# Antibody substitutions against a Herbaspirillum WYL domain-containing protein

The target is a WYL domain-containing protein from Herbaspirillum: MVSCYEITAESSPFTFLVWCAANDAQWFVSGVEIRHSTIGKLFPKRSLPGRYSSRPLALARGIHWCESVAYQLLEADVPEVPEEFVPPRARIIREMR

The starting antibody Fv, numbered sequentially along each chain: VH: QVQLQESGPGLVKPSETLSLTCTVSGFSMEIRIFHWVRQAPGKGLEWLGVITYNGAKNYNTPFTSRLTISVDTSKNQFSLKLSSVTAADTAVYYCARETNNAHDHWGQGTLVTVSS VL: EIVLTQSPDFQSVTPKEKVTITCRASQSVSKSLHWYQQKPDQSPKLLIKHASESASGIPSRFSGSGSGTDFTLTINSLEAEDAATYYCQQSHGAPVTFGQGTKLEIK

In silico complex, binder last:
Amino acid sequence: MVSCYEITAESSPFTFLVWCAANDAQWFVSGVEIRHSTIGKLFPKRSLPGRYSSRPLALARGIHWCESVAYQLLEADVPEVPEEFVPPRARIIREMR
Amino acid sequence: QVQLQESGPGLVKPSETLSLTCTVSGFSMEIRIFHWVRQAPGKGLEWLGVITYNGAKNYNTPFTSRLTISVDTSKNQFSLKLSSVTAADTAVYYCARETNNAHDHWGQGTLVTVSS
Amino acid sequence: EIVLTQSPDFQSVTPKEKVTITCRASQSVSKSLHWYQQKPDQSPKLLIKHASESASGIPSRFSGSGSGTDFTLTINSLEAEDAATYYCQQSHGAPVTFGQGTKLEIK
Repeated sequence: MVSCYEITAESSPFTFLVWCAANDAQWFVSGVEIRHSTIGKLFPKRSLPGRYSSRPLALARGIHWCESVAYQLLEADVPEVPEEFVPPRARIIREMR
Repeated sequence: QVQLQESGPGLVKPSETLSLTCTVSGFSMEIRIFHWVRQAPGKGLEWLGVITYNGAKNYNTPFTSRLTISVDTSKNQFSLKLSSVTAADTAVYYCARETNNAHDHWGQGTLVTVSS
Repeated sequence: EIVLTQSPDFQSVTPKEKVTITCRASQSVSKSLHWYQQKPDQSPKLLIKHASESASGIPSRFSGSGSGTDFTLTINSLEAEDAATYYCQQSHGAPVTFGQGTKLEIK
């Protein structure tokens, strides 16, 4: 069974889609997409390396990968943001059918 | 220093193709998002479309049949072609860079007049 | 298509006064609403991003607020160089759209 999750955040132009699948009791990220609010899909769906003992762990890694890529690929000339100035953004995680 | 500069012919005949280039400097085009916006004389801003460094793109609906936006990162350029122009396409054309959804840097704009 | 309606279209204001410009969206844009200043014969300049975040190098007299459909740009002590046309812009969905503009003049 493949589960798909949609992740959004307030004031973010990005929507992440993360697919999690299992093989022989190991979970993995079978797909990720990053969508921009006015462009749409930024690159073709791709899988990620890595195997995890649970679906929540695979999902967390997929989300973190998408966040890292969006920050590095599409953010501007800002150096690494100091931790005291990076307020937590509420993620909204919705399982898709 | 981040800079964008539009270039191209200032006069285009009706029914022909308007062609503009935006040359960027002071930053790498990799991992960047670029827009074209125009402004008819005395009017407001009209969004034309967007393209990423790797060619993902979207166009404003009225222009989907006439507009082509392209990017050439090896030349530090992205470009616009608008076919079958009329007097209604007379405007100042701006290129802009997007950072996190906002247009944080704009070119100075170039006036294109469509006239016989 | 998300329509942005600004108010007022035009305002003549005395220096050092407070100015408020509003932008209303035809549907929710969350916080994906940005403000630009355009002086005569110049390109637009980003003032406020994501409803309330000041862009780099923008004077503190400019501030923004709002979420959803109703947004406000405030200039707390107007200066002569603030004479310009101001535009709101949404990036919540395609197509990107701008408000019709608000022209400020200084008396």

All structures and binding effects here are model predictions, so experiments might show something different.

## Candidate 1

VH Ile33 to Met is paired with VH Asn101 to Leu. In the starting design, our first reference, Ile33 in CDR-H1 rests against target Ile39, while Asn101 in CDR-H3 touches target Pro13 and hydrogen-bonds to His36 and Ser37.

The predicted effect is to weaken binding, and the reference stays. The model cannot place this antibody reliably, so neither substitution can be singled out.

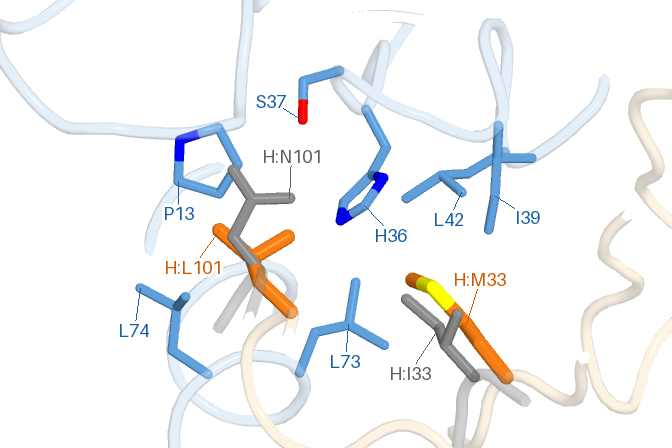
VH Ile33 to Met and Asn101 to Leu, with old side chains in gray, new ones in orange and target residues, including Pro13, His36, Ser37 and Ile39, in blue. In every panel, a dashed line is a polar contact in that particular model; some don't hold up in repeat predictions, and the text doesn't count them.

## Candidate 2

VH Asn101 to Gly removes the side chain that meets target Pro13, His36 and Ser37.

According to the prediction, this variant binds far better, and it becomes the reference. Gly101 only grazes Pro13, but neighboring VH Asn100 now settles against it. VH Ile31 and Ile33 lose their packing against target Leu73 and Ile39, respectively. Glycine's small size and flexible backbone may let CDR-H3 fit more comfortably, outweighing the lost hydrogen bonds.

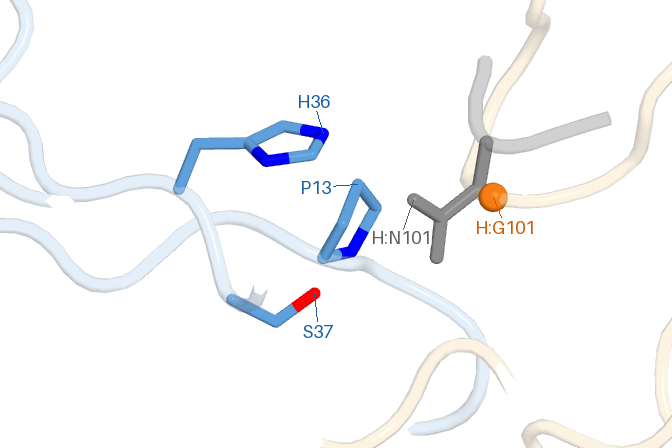
VH Asn101 to Gly, beside target Pro13, His36 and Ser37.

## Candidate 3

VH His35 to Thr comes with VH Asn54 to Tyr. His35 in CDR-H1 lightly touches target Thr38, and Asn54 in CDR-H2 hydrogen-bonds to the backbone of target Leu42.

Where both substitutions are made, predicted affinity falls sharply, so neither is kept. No dependable pose emerges. A bulky tyrosine may be unable to reproduce asparagine's backbone bond, though losing the histidine could matter as much.

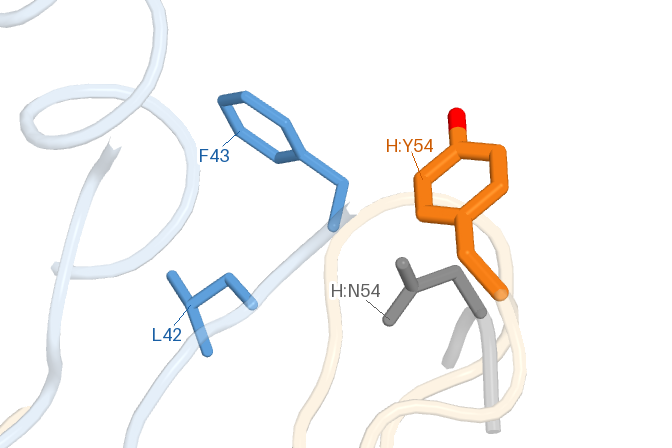
VH Asn54 to Tyr, near target Leu42 and Phe43.

## Candidate 4

VH Arg32 to Trp and VH Arg97 to Leu replace positive charges in CDR-H1 and CDR-H3 with hydrophobic groups. Both arginines form salt bridges with target Asp77 in the starting design, but neither has a steady contact in the current reference.

Carrying this pair, the antibody is expected to attach about as firmly as before, and the reference is unchanged. Trp32 lies against target Phe85, while Leu97 finds no lasting partner. An added aromatic contact need not bring a net gain.

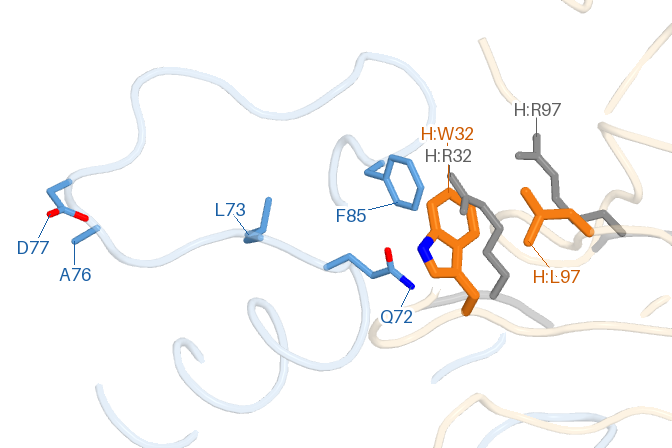
VH Arg32 to Trp and Arg97 to Leu, with target Gln72, Leu73, Ala76, Asp77 and Phe85.

## Candidate 5

VH Val50 to Lys puts a long, charged side chain in CDR-H2, where valine sits against target Ile39.

For this variant, computed affinity declines steeply, and Val50 stays. The model gives no trustworthy pose. A likely reason is the cost of stripping water from a charged group to bury it beside a hydrophobic residue.

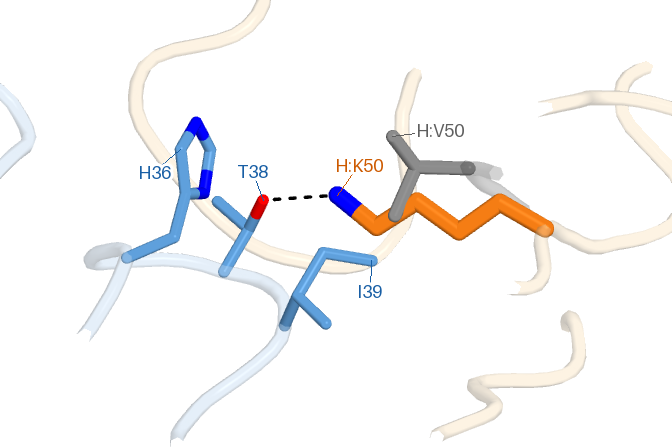
VH Val50 to Lys, near target His36, Thr38 and Ile39.

## Candidate 6

VH Thr52 to Phe enlarges a CDR-H2 residue that only brushes target Ile39 and Leu42.

What this does in the model is strengthen binding, and Phe52 joins Gly101 in the reference. The ring nestles against target Leu42, Phe43 and Leu73, probably filling hydrophobic space that threonine leaves open. CDR-H1 also engages: VH Ile31 meets target Leu73, VH Ile33 meets target His36, and VH Arg32 hydrogen-bonds to the target Gln72 backbone. VH Ala56 loses its contact with Leu42.

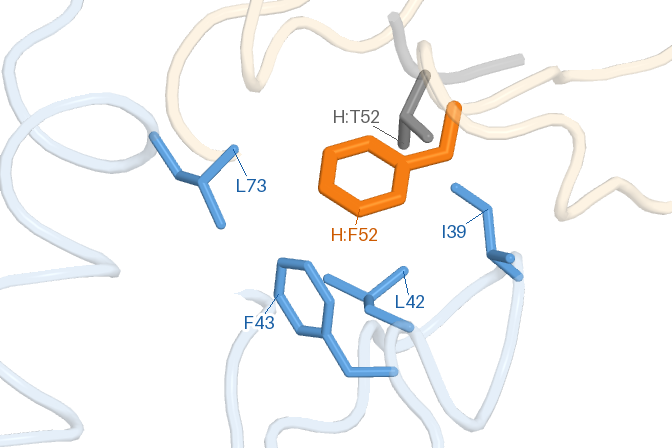
VH Thr52 to Phe, among target Ile39, Leu42, Phe43 and Leu73.

## Candidate 7

VH Phe52 to Val is combined with VL Lys31 to Ser. Phe52 contacts target Leu42, Phe43 and Leu73, while Lys31 in CDR-L1 lies along target Glu10 and Ser11.

The prediction has this variant binding far worse than the reference, which stands. The antibody shifts, Val52 contacts target Ile39 instead, and Ser31 scarcely reaches lysine's partners. VH Arg32, Ile33 and Asn100 also lose contacts. Both shorter side chains plausibly leave gaps, but their effects cannot be separated.

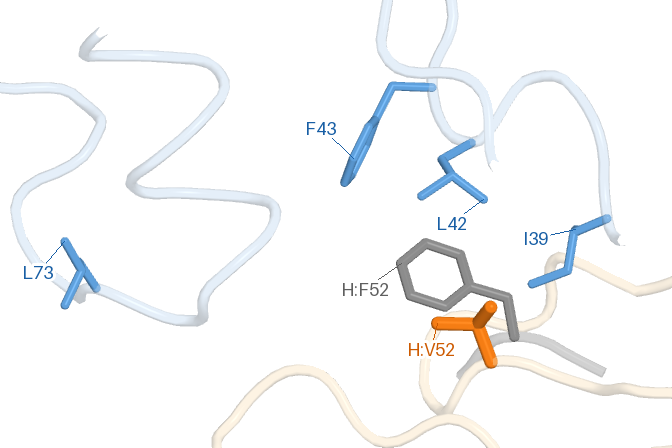
VH Phe52 to Val, among target Ile39, Leu42, Phe43 and Leu73.

## Candidate 8

VH Glu30 to Asn removes a negative charge from a CDR-H1 position with no consistent target contact.

With this substitution, modelled affinity is essentially preserved, and the reference keeps Glu30. Asparagine finds no steady partner either, which suggests that the charge matters little in this setting.

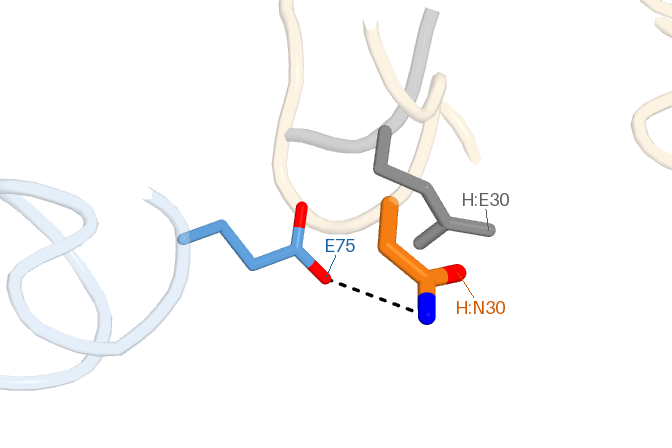
VH Glu30 to Asn, shown with target Glu75.

## Candidate 9

VH Ile31 to Ala trims a CDR-H1 side chain that leans on target Gln72 and Leu73.

Carrying alanine, the antibody is predicted to hold on with roughly equal firmness, so the reference remains. Ala31 still reaches Leu73, although VH Arg32 loses its bond to the Gln72 backbone. Neither that bond nor isoleucine's bulk appears essential.

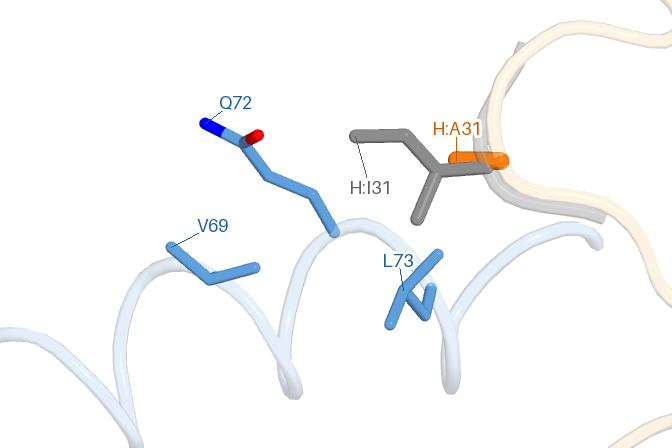
VH Ile31 to Ala, beside target Val69, Gln72 and Leu73.

## Candidate 10

VH Val50 to Thr exchanges a methyl group for a hydroxyl in the side chain facing target Ile39.

Predicted affinity declines, and valine is retained. Thr50 still contacts Ile39, and VH Glu98 gains packing against target His36. Because the shape changes so little, polarity is the likely cost. Together with the larger penalty for lysine, this suggests that the position prefers a nonpolar residue.

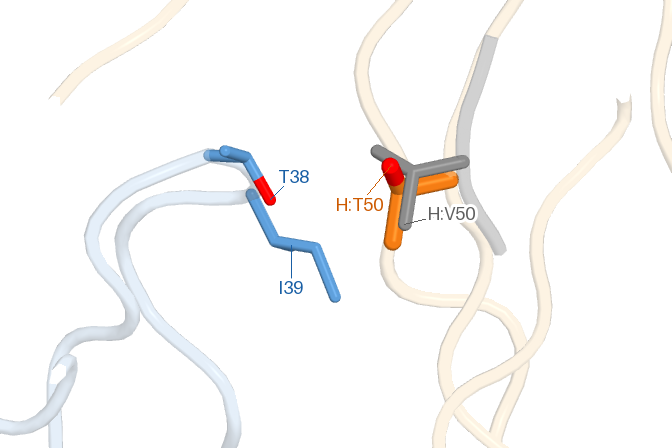
VH Val50 to Thr, next to target Thr38 and Ile39.

## Candidate 11

VH Phe52 to Trp enlarges the aromatic group lying against target Leu42, Phe43 and Leu73.

The computed effect is to weaken binding, so Phe52 stays. Tryptophan keeps Leu42 and Phe43 but loses Leu73. The bond from VH Arg32 to target Gln72 also disappears, as does the contact between VH Asn100 and target Leu74. The site seems to suit phenylalanine's size, with threonine and perhaps valine too small and tryptophan too bulky.

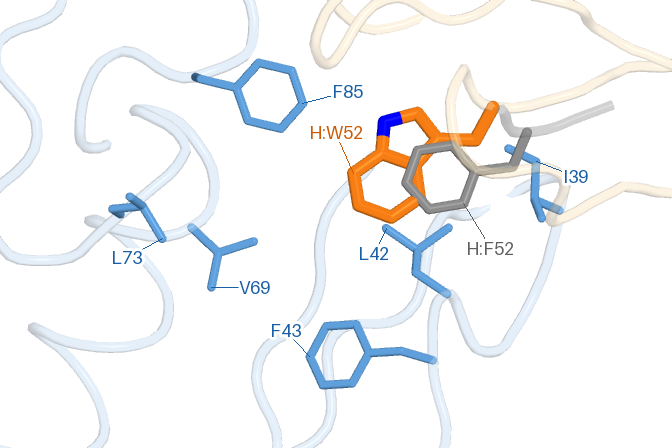
VH Phe52 to Trp, with target residues including Leu42, Phe43 and Leu73.

## Candidate 12

VH Lys57 to Val places a short, branched residue in CDR-H2, where lysine makes only glancing contact with target Ile39.

According to the model, this variant binds worse than the reference, and it is set aside. Valine touches Ile39 just as faintly, so the contacts do not explain the result.

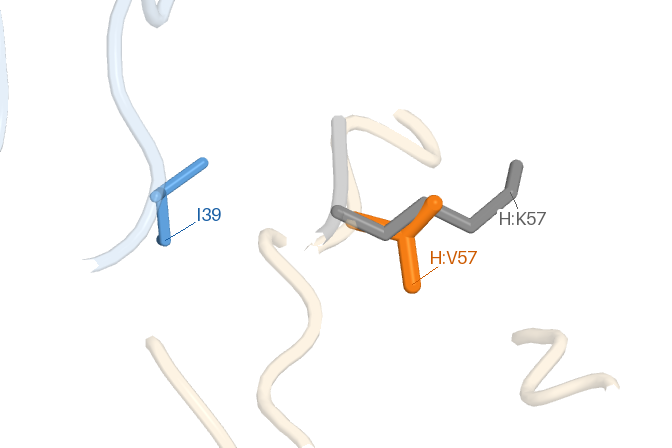
VH Lys57 to Val, near target Ile39.

## Candidate 13

VH Glu98 to Ser shortens and neutralizes the CDR-H3 residue that hydrogen-bonds to target His36.

Where serine is introduced, predicted affinity drops steeply, and Glu98 is kept. Ser98 has no stable partner, and VH Arg32, VH Ile33 and VL His50 lose contacts. VH Asn58 gains packing against target Ile39 and VL Ser30 bonds to target Ser11, apparently without compensating. Serine can form hydrogen bonds, but is probably too short to reach His36.

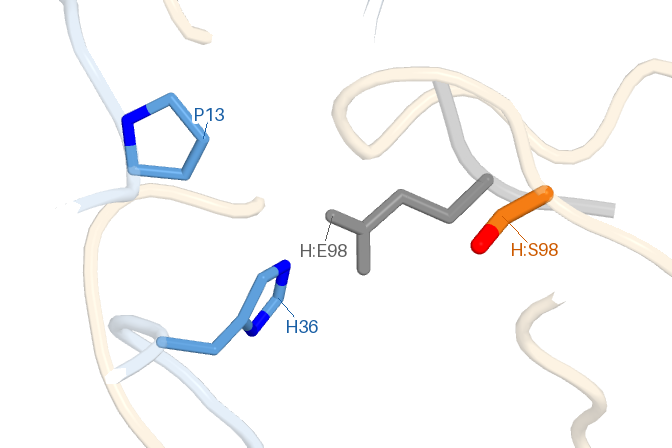
VH Glu98 to Ser, with target Pro13 and His36.

## Candidate 14

VH Ile31 to Gly accompanies VH Thr99 to Val. Ile31 rests on target Gln72 and Leu73, and Thr99 in CDR-H3 rests on target Ala76.

With both substitutions, the antibody is expected to attach more firmly, and it becomes the reference. Gly31 only skims target Leu73 and Leu74, and Val99 hardly meets target Asp77. However, VH Glu30 now contacts Leu73, and VH Arg32 trades its bond to Gln72 for bonds to the backbone of Leu73 and Leu74. VH Phe52 gives up Leu73, and VH Asn100 gives up Leu74. Glycine may let CDR-H1 settle differently against this helix, but neither substitution is tested alone, so the credit belongs to the pair.

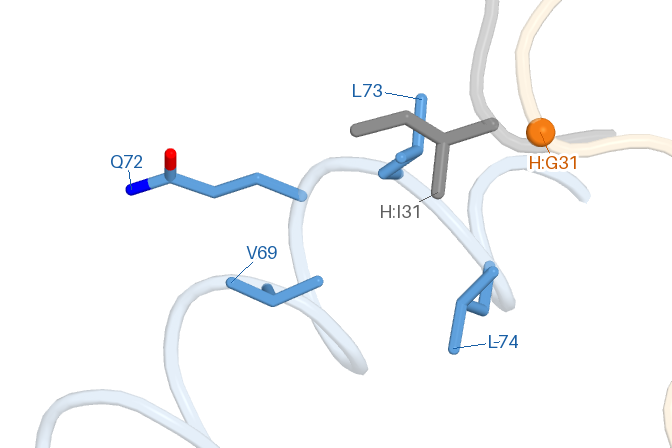
VH Ile31 to Gly, beside target Val69, Gln72, Leu73 and Leu74.

## Candidate 15

VH Glu98 to Val and VL Glu53 to Leu make two acidic positions hydrophobic. Glu98 hydrogen-bonds to target His36, while Glu53 in CDR-L2 has no regular partner.

For this variant, computed affinity declines greatly, and the reference holds. Val98 makes no lasting contact, and Leu53 just brushes target Pro82 and Glu84. The pose moves, with CDR-H2 gaining contacts at target Ile39 and Leu42 while CDR-H1 loses some at Leu73 and Leu74. Losing the His36 bond would fit the serine result, although the VL substitution may contribute.

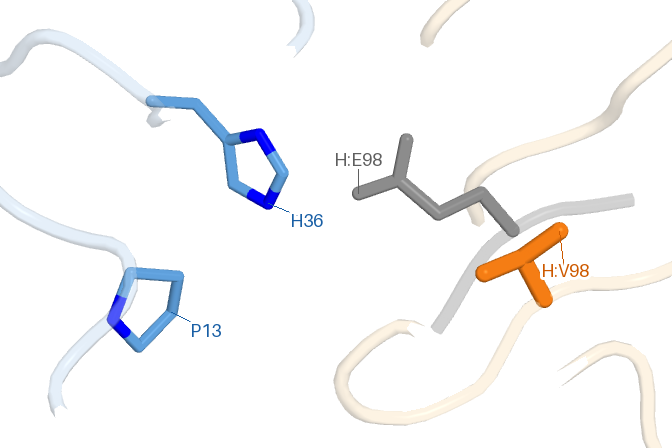
VH Glu98 to Val, with target Pro13 and His36.

## Candidate 16

VH Ile33 to His introduces a polar ring where isoleucine sits among target Phe14, His36 and Ile39.

The predicted effect is to weaken binding severely, and Ile33 remains. No reliable pose is available to inspect, but a flat, polar side chain plausibly fits this largely hydrophobic patch poorly.

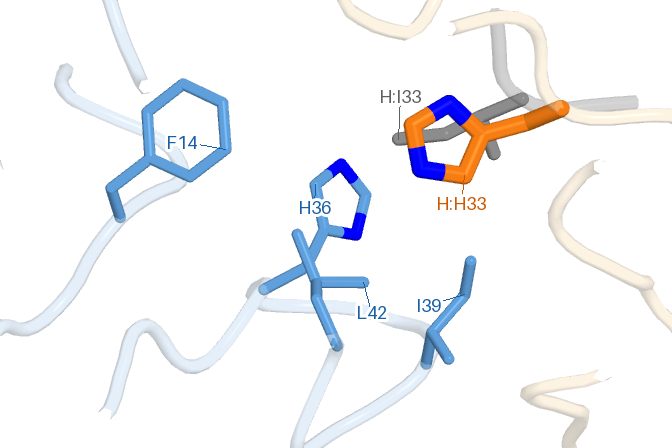
VH Ile33 to His, among target Phe14, His36, Ile39 and Leu42.

## The final design

Candidate 14 is the best of the series. It carries VH Ile31 to Gly, Thr52 to Phe, Thr99 to Val and Asn101 to Gly, with VL unchanged. It is predicted to bind far better than the starting design, and its interface is modelled with confidence.

Its sequence is: VH: QVQLQESGPGLVKPSETLSLTCTVSGFSMEGRIFHWVRQAPGKGLEWLGVIFYNGAKNYNTPFTSRLTISVDTSKNQFSLKLSSVTAADTAVYYCAREVNGAHDHWGQGTLVTVSS VL: EIVLTQSPDFQSVTPKEKVTITCRASQSVSKSLHWYQQKPDQSPKLLIKHASESASGIPSRFSGSGSGTDFTLTINSLEAEDAATYYCQQSHGAPVTFGQGTKLEIK

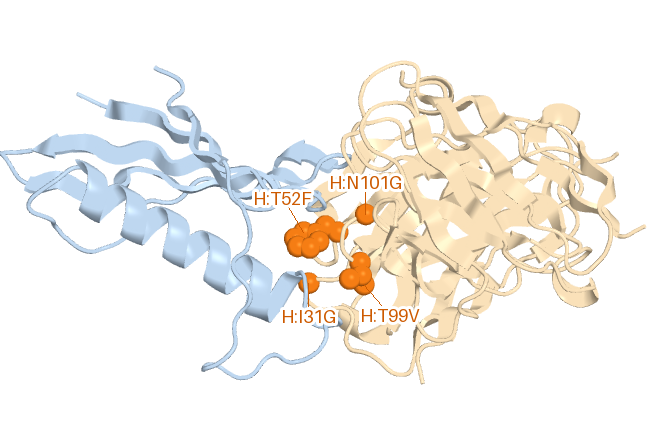
The final complex, with the target in pale blue, the antibody in pale orange and side chains that differ from the start as orange spheres.

## What this target wants from a binder

The predictions favor well-fitted nonpolar side chains against the target's hydrophobic surface: isoleucine at VH 33 for target Phe14, His36 and Ile39, valine at VH 50 for Ile39, and phenylalanine at VH 52 for Leu42, Phe43 and Leu74. Among polar contacts, the bond from VH Glu98 to target His36 has the clearest support.

They also favor glycine at VH 101, and the pairing of VH Gly31 with Val99, perhaps because the loops can then bring neighboring residues into place. In the final model, VH Arg32, Asn54 and Asn58 hydrogen-bond to the target backbone, and VH Arg97 pairs with target Asp77. VL Lys31, His50, Ser91, Ala94 and Val96 cover target Glu10, Ser11, Ser37 and Thr38. None of these supporting residues is tested alone.

The predictions argue against charge or polarity at VH 50, histidine at VH 33, a small residue or tryptophan at VH 52, valine at VH 57, and any shortening of VH Glu98 that gives up its hold on target His36.